# Tuning a nanobody against a GntR family regulator

The surface this nanobody covers is a patchwork of helices, short strands and loops, where positive charges sit beside small hydrophobic spots. It belongs to a GntR family transcriptional regulator from Verrucomicrobiaceae, shown here as what may be a single domain.

The target: MLPFRFQILDGIPVSDQLVKAVQRAVLTGELAAGEKFPSVRVLAQELRISPTTAHKAVLELRDSGFLATRPGAGMVVVTPVGGSREQLVAQLIPACRDLLRQASLLGLTPDETLDAVRRALSEKP

The starting nanobody: QVQLVESGGGVVQAGGSLRLSCAASGSTDNIAEWAWYRQAPGNVRRLVAAIEIILEGINYEDSVRGRFTISRDNAENTVSLQMNSLKPEDTAIYYCNVWQLGPDGETGGDSWGQGTQVTVSS

In silico complex, binder last:
Amino acid sequence: MLPFRFQILDGIPVSDQLVKAVQRAVLTGELAAGEKFPSVRVLAQELRISPTTAHKAVLELRDSGFLATRPGAGMVVVTPVGGSREQLVAQLIPACRDLLRQASLLGLTPDETLDAVRRALSEKP
Amino acid sequence: QVQLVESGGGVVQAGGSLRLSCAASGSTDNIAEWAWYRQAPGNVRRLVAAIEIILEGINYEDSVRGRFTISRDNAENTVSLQMNSLKPEDTAIYYCNVWQLGPDGETGGDSWGQGTQVTVSS
């Protein structure tokens, strides 16, 4: 059983999805600092993904500061340096850039784009 | 495939020590993890200690940390488990395990030893 929620979506590389799911879980507190993280073997088995895919995701998480090796405990969750709220906001920036690009293709000003976001916020999914 | 042979099990008094050994032979390429598991009567097989080769991590079950030490010898393709300060609750069948990647890394597979009994008397 994995200590975080993860649902695979078609059309997106699985390793990228896994990396983002773990990063979100750490930044939101779903995964606590110091918590043991599953091995590559456990990830491959539980998610039914190749060992290479699982290994790639774990290396990326370690290299980006979300996992670290701890003696006797294998890989553990760590909190990246910096404020967690700022890191959560930073994760939105690529999506915001895509929104602004699409708005520009439609001929909308940045203000009109912000108004669209406000309207979406006032409407429930 | 990999063949695994365990040795070193036996009966020991509480507080005593045992050293388990596991030798691997056959197709030993691409081993990604060496592990010891144990299975107590009426329970499922559970991880005791593991060495992850690529990530260079060693992991212990919480109840054995500080008492057990896993180590491997690359030259002899052997993994060992030094078990100190043994307790009656350590009584179990201990299994050597390797997890081995296929040539392209798209698959992984387990090989298991036959198990060796460890009995700790009070």

Every structure and binding verdict here comes from computation, not experiment. Numbering runs sequentially along each chain, with no antibody scheme.

In each round, a script makes replacements in the incumbent, the best nanobody so far. Replaced residues are always the binder's, and their contacts are on the target.

## I54Y, I58L, L101I and E106V

In CDR2, I54 rests on the target's H55, while I58 hydrogen-bonds backbone to backbone with the target's G72–G74 stretch. In CDR3, L101 leans on the target's P51, which E106 only grazes. Is predicted binding preserved with these replacements?

No, it's reduced, and no reliable binding mode emerges. Tyrosine adds bulk and the other changes alter shape or charge, but none can be blamed individually.

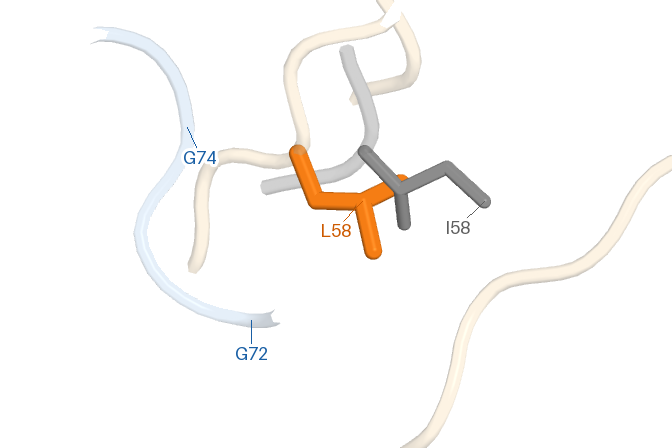
I58L near the target's G72 and G74, with the old side chain gray, the new one orange and target residues blue. In every panel, a dashed line is a polar contact in that particular model; the discussion ignores those that don't recur across predictions.

## E33Y, I58F, W99E and D110E

CDR1's E33 brushes the target's S39 and R41, and I58 makes its backbone bonds. In CDR3, W99 lies across the target's V40, R41, A44 and P51, and D110 forms a salt bridge with that arginine. How does modelled binding shift, if at all?

It shifts downward, with no dependable pose. One suspect is W99E, which swaps a broad aromatic surface for a charge.

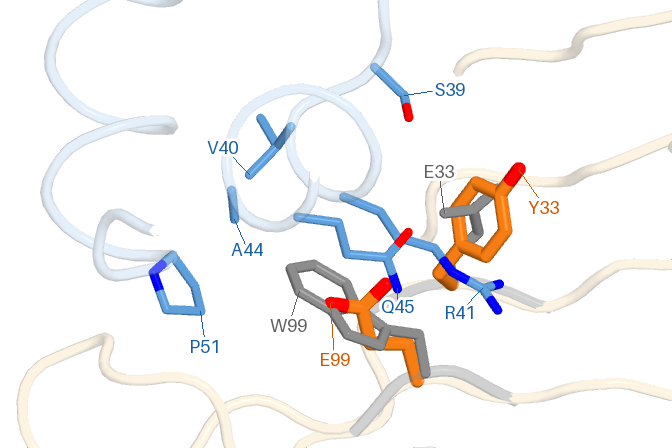
W99E and E33Y laid onto the incumbent's pose, near the target's S39, V40, R41, A44 and P51.

## L55K, I58R and D104L

The binder's L55 nestles against the target's helical H55, V58 and L59. I58 bonds through its backbone, and CDR3's D104 skims the target's T52. Is predicted binding worse or better?

Worse, and the placement is uncertain. Lysine may be a poor fit for the largely hydrophobic spot that leucine occupies.

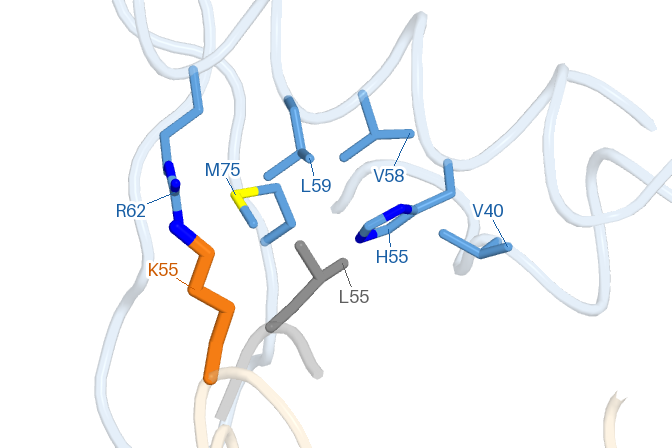
L55K laid onto the incumbent's pose, by the target's V40, H55, V58, L59, R62 and M75.

## N59S, T107F and D110E

CDR2's N59 hydrogen-bonds to the target's K36 and touches its A73. CDR3's T107 grazes the target's P51, and D110 pairs with its R41. Is this set computed to be favourable or unfavourable for binding?

Unfavourable, with no convincing pose. Serine is shorter than asparagine and glutamate longer than aspartate, so either polar contact could fall out of register.

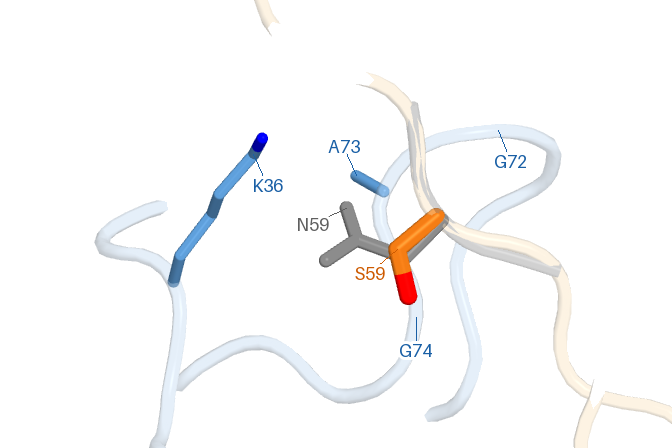
N59S laid onto the incumbent's pose, near the target's K36, G72, A73 and G74.

## E106D

CDR3's E106 has only glancing contact with the target's S50, P51 and T52. Would shortening it leave predicted binding unaffected?

No, binding is predicted to drop, and the pose is no longer trustworthy. The charge is unchanged, and such faint contacts don't explain the loss.

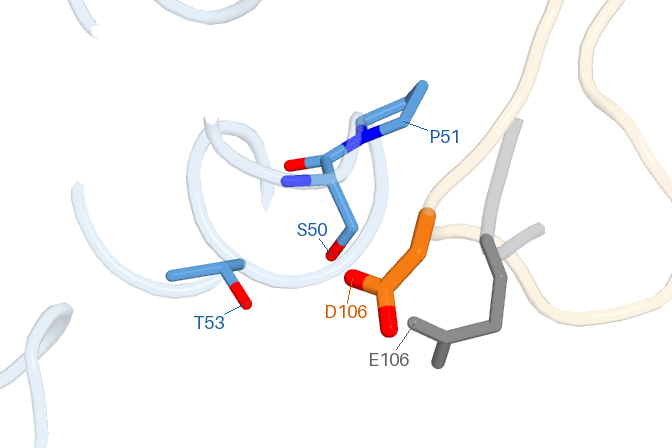
E106D laid onto the incumbent's pose, near the target's S50, P51 and T53.

## G57A

CDR2's G57 has no consistent contact with the target. Is adding a methyl group a predicted gain, loss or wash?

A gain, so G57A enters the incumbent. A57 now sits against G74 in a target strand. Glycine leaves its backbone exposed, and a methyl probably fills the space beside it while also stiffening the binder's loop.

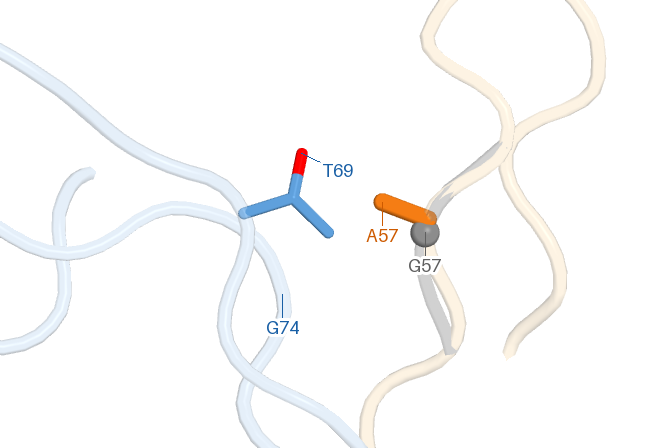
G57A beside the target's T69 and G74.

## E52N, W99P and L101Y

CDR2's E52 rests against the target's S39. W99 covers the target patch around V40 and R41, and shares the target's P51 with L101. Does modelled binding survive these replacements?

No, it falls sharply, and no credible pose remains. Proline removes the large ring at 99 and constrains the backbone, a plausible cause, though the other changes may contribute.

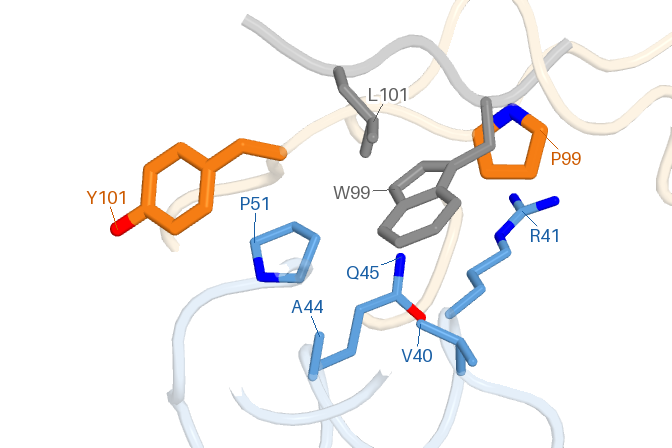
W99P and L101Y laid onto the incumbent's pose, near the target's V40, R41, A44 and P51.

## A32L, I54E and I58H

CDR1's A32 makes no lasting contact. I54 touches the target's H55, and I58 bonds to the backbone of its G72–G74 stretch. Which way, if any, does predicted binding move?

Upward, and all three replacements carry forward. L32 reaches the target's H55. E54 lies against the target's H55 and L59 and makes a backbone hydrogen bond with its R62, which the binder's L55 now also touches. H58 keeps only the backbone link to the target's G74.

Meanwhile, the binder's N59 leaves the target's A73, and framework Y60 loses its hydrogen bonds to the target's K36 and G72. A better grip on the helix seems to outweigh these losses, though no single replacement can claim the credit.

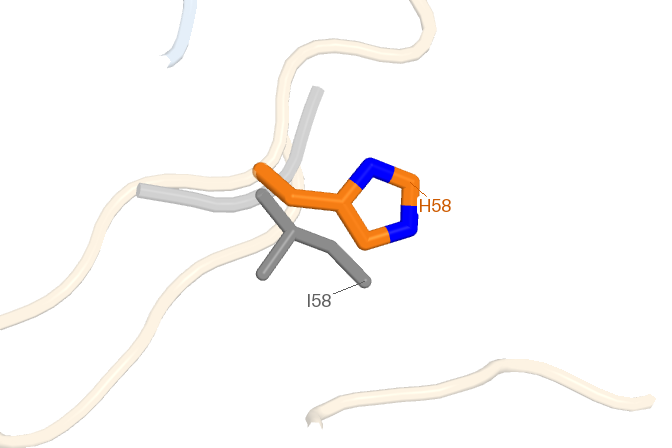
I58H, with no target residue close enough to be drawn.

## W34M, E56H, G108A and G109T

W34 in CDR1 and G109 in CDR3 have no regular target contact. CDR2's E56 brushes the target's T69, and CDR3's G108 its P51. Is binding expected to be better or worse?

Better, and all four join the incumbent. A108 settles against the target's P51, while H56 still only brushes its T69, and M34 and T109 make no stable contact. A methyl against a proline ring is a plausible benefit, but replacing two glycines could also steady CDR3.

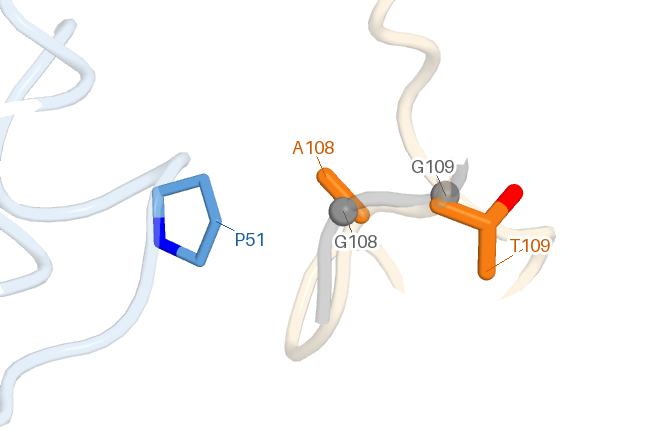
G108A and G109T near the target's P51.

## L32Y, E33Q and G105N

L32 touches the target's H55, and in this incumbent E33 forms a salt bridge with the target's R41. CDR3's G105 has a backbone hydrogen bond with the target's T52. Do the predictions count these replacements as favourable or unfavourable?

Strongly unfavourable, with no reliable pose. Glutamine lacks the charge for a salt bridge, and the larger residues at 32 and 105 may crowd their surroundings.

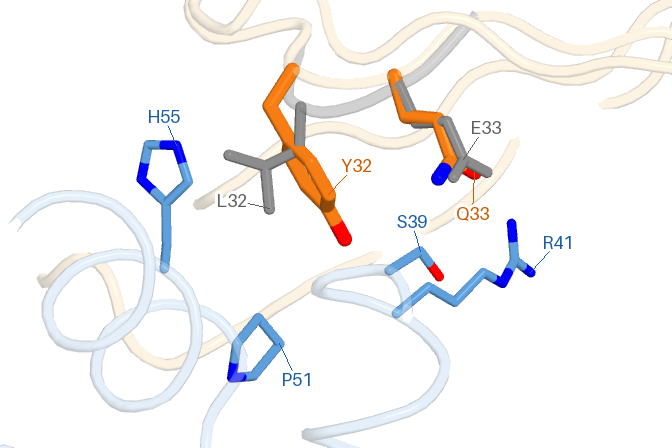
E33Q and L32Y laid onto the incumbent's pose, near the target's S39, R41, P51 and H55.

## E54T, A57H and N97Q

E54 engages the target's H55, L59 and R62, and A57 sits on its G74. CDR3's N97 hydrogen-bonds to the target's R41. Is it true that modelled binding would be unaffected?

No, it drops steeply, and the placement becomes unclear. Histidine may be too large for the space alanine fills, while the other changes alter the reach of polar side chains.

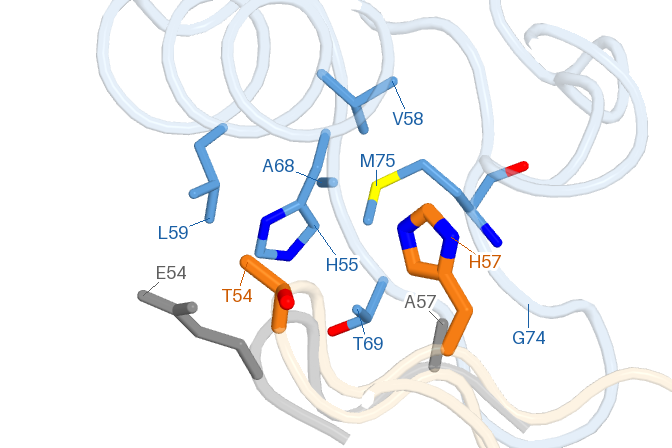
E54T and A57H laid onto the incumbent's pose, near the target's H55, L59, T69 and G74.

## L32I, L55Y and D110A

L32 meets the target's H55. The binder's L55 is tucked among the target's V58, L59, R62 and M75, and D110 pairs with the target's R41. Gain, loss or wash for predicted binding?

A large loss, without a dependable pose. Alanine cannot make the salt bridge and tyrosine may overfill the leucine site, but these effects aren't separated.

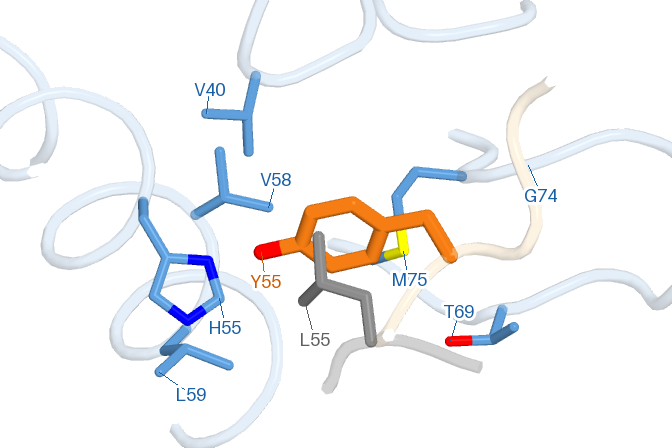
L55Y among the target's V40, H55, V58, L59 and M75.

## E52D, L101I and E106D

E52 touches the target's S39 and hydrogen-bonds to the backbone of its V40. L101 rests on the target's P51, while E106 skims its S50 and P51. Is predicted binding preserved?

No, it's greatly reduced. D52 only grazes the target's V40 and H55, I101 only grazes its P51 and T52, and D106 stays peripheral. A new hydrogen bond from the binder's Y37 to the target's R41 doesn't compensate. Even conservative swaps apparently cost the reach and shape these contacts need.

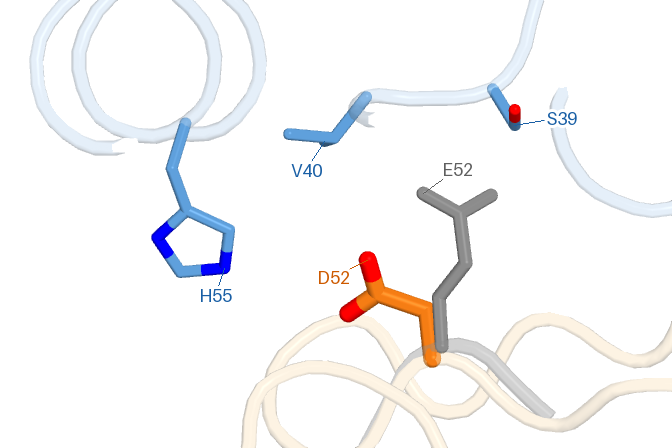
E52D near the target's S39, V40 and H55.

## W99D

W99 spans the target's V40, R41 and P51. How does computed binding shift with aspartate there?

Far downward, leaving no convincing pose. An acid beside arginine sounds attractive, but tryptophan probably matters for the surface it covers, including the arginine's long stem. That also fits the earlier sets containing glutamate or proline here.

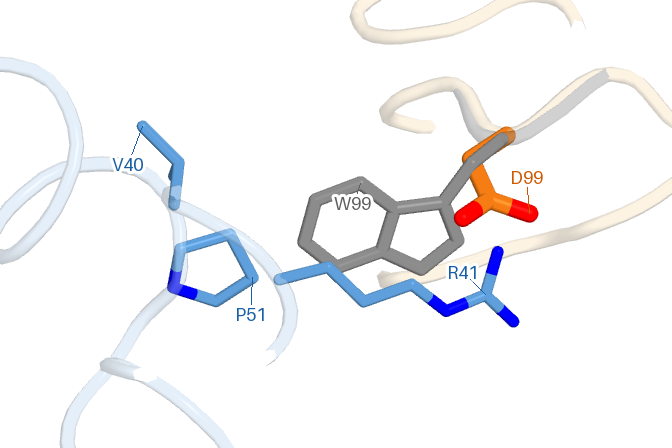
W99D laid onto the incumbent's pose, by the target's V40, R41 and P51.

## L55W

The binder's L55 fits among the target's V58, L59, R62 and M75. Is predicted binding worse or better with tryptophan?

Much worse. W55 retains the target's V58, L59 and M75 and adds its V40 and H55, but loses R62. The binder's L32 also parts from the target's H55, and E54 from the target's L59 and R62. The big ring seems to make room for itself at its neighbours' expense.

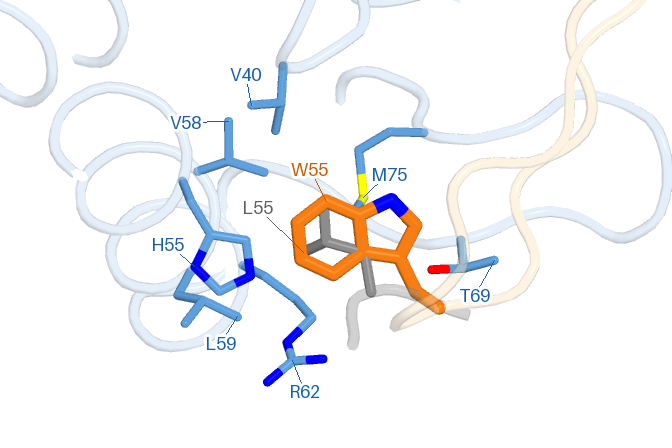
L55W among the target's V40, H55, V58, L59, R62 and M75.

## E33Q, G105H and D110L

E33 and D110 both form salt bridges with the target's R41, and G105 bonds through its backbone to the target's T52. Is this set predicted to help or hurt binding?

It hurts badly, and no clear pose is found. Stripping both acids from around the arginine is a likely cause, although histidine at 105 could also disturb the loop.

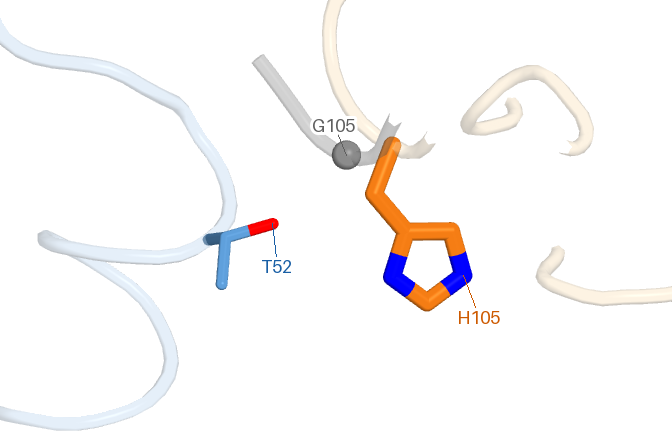
G105H laid onto the incumbent's pose, near the target's T52.

## E52D, E54I, A57V and E106D

E52 contacts the target's S39 and V40, E54 its H55, L59 and R62, and A57 its G74. E106 skims the target's S50 and P51. Would predicted binding stay the same?

No, it drops. D52 instead touches and hydrogen-bonds to the target's H55, the only contact I54 retains. V57 stays on the target's G74, and D106 remains marginal.

The binder's L32 gains the target's P51, L55 its H55, and Y60 a backbone bond to its G72. However, L55 loses the target's R62 and A108 its P51. The new contacts seem not to repay those lost, and E106D has already fared poorly alone.

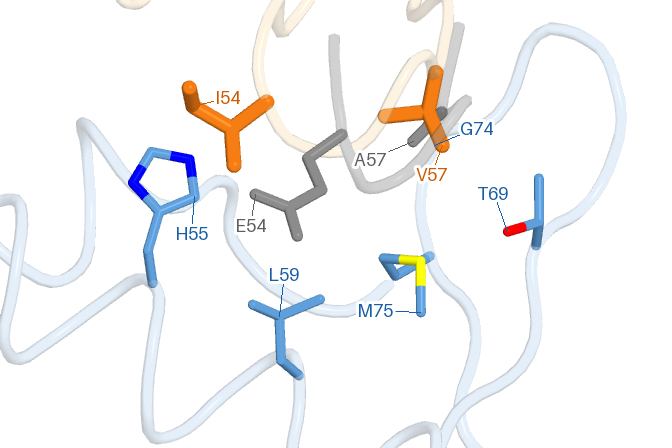
A57V and E54I near the target's H55, L59, T69, G74 and M75.

## The resulting nanobody

The overall best carries A32L, W34M, I54E, E56H, G57A, I58H, G108A and G109T. It is predicted to bind far better than the start, with moderate confidence in its modelled interface.

Its sequence: QVQLVESGGGVVQAGGSLRLSCAASGSTDNILEMAWYRQAPGNVRRLVAAIEIELHAHNYEDSVRGRFTISRDNAENTVSLQMNSLKPEDTAIYYCNVWQLGPDGETATDSWGQGTQVTVSS

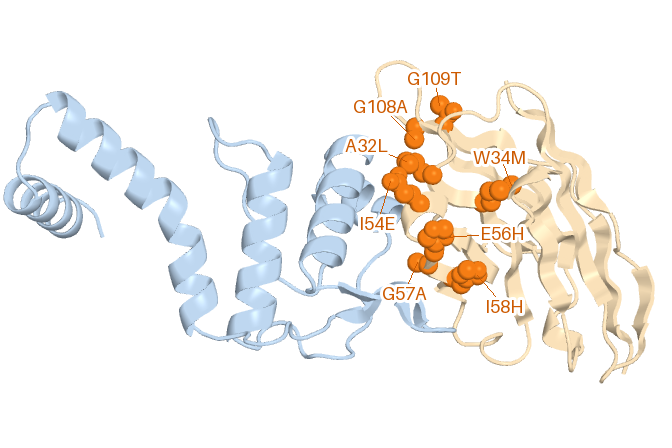
The final complex, with the target pale blue, the binder pale orange and side chains that differ from the start as orange spheres.

## What this target wants

Around the target's V40, R41 and P51, the predictions favour a broad aromatic at binder position 99. They also favour keeping E33, D110 and N97 as partners for the arginine, and L101 and A108 against the proline, though those positions were only changed in groups.

On the target's H55–R62 helix, they favour leucine at binder position 55, supported by L32 and E54. Alanine at 57 suits the target's G74, where the binder's H58 adds a backbone bond. The favoured design also keeps the binder's E52 reaching to the target's V40 backbone, N59 to its K36 and G105 to its T52.

The clearest predicted things to avoid, each tested alone, are aspartate at binder position 99, tryptophan at 55 and aspartate at 106. Sets that remove the acids facing the target's R41, shorten the binder's E52 or replace its G105 also fare poorly, although the blame there is shared.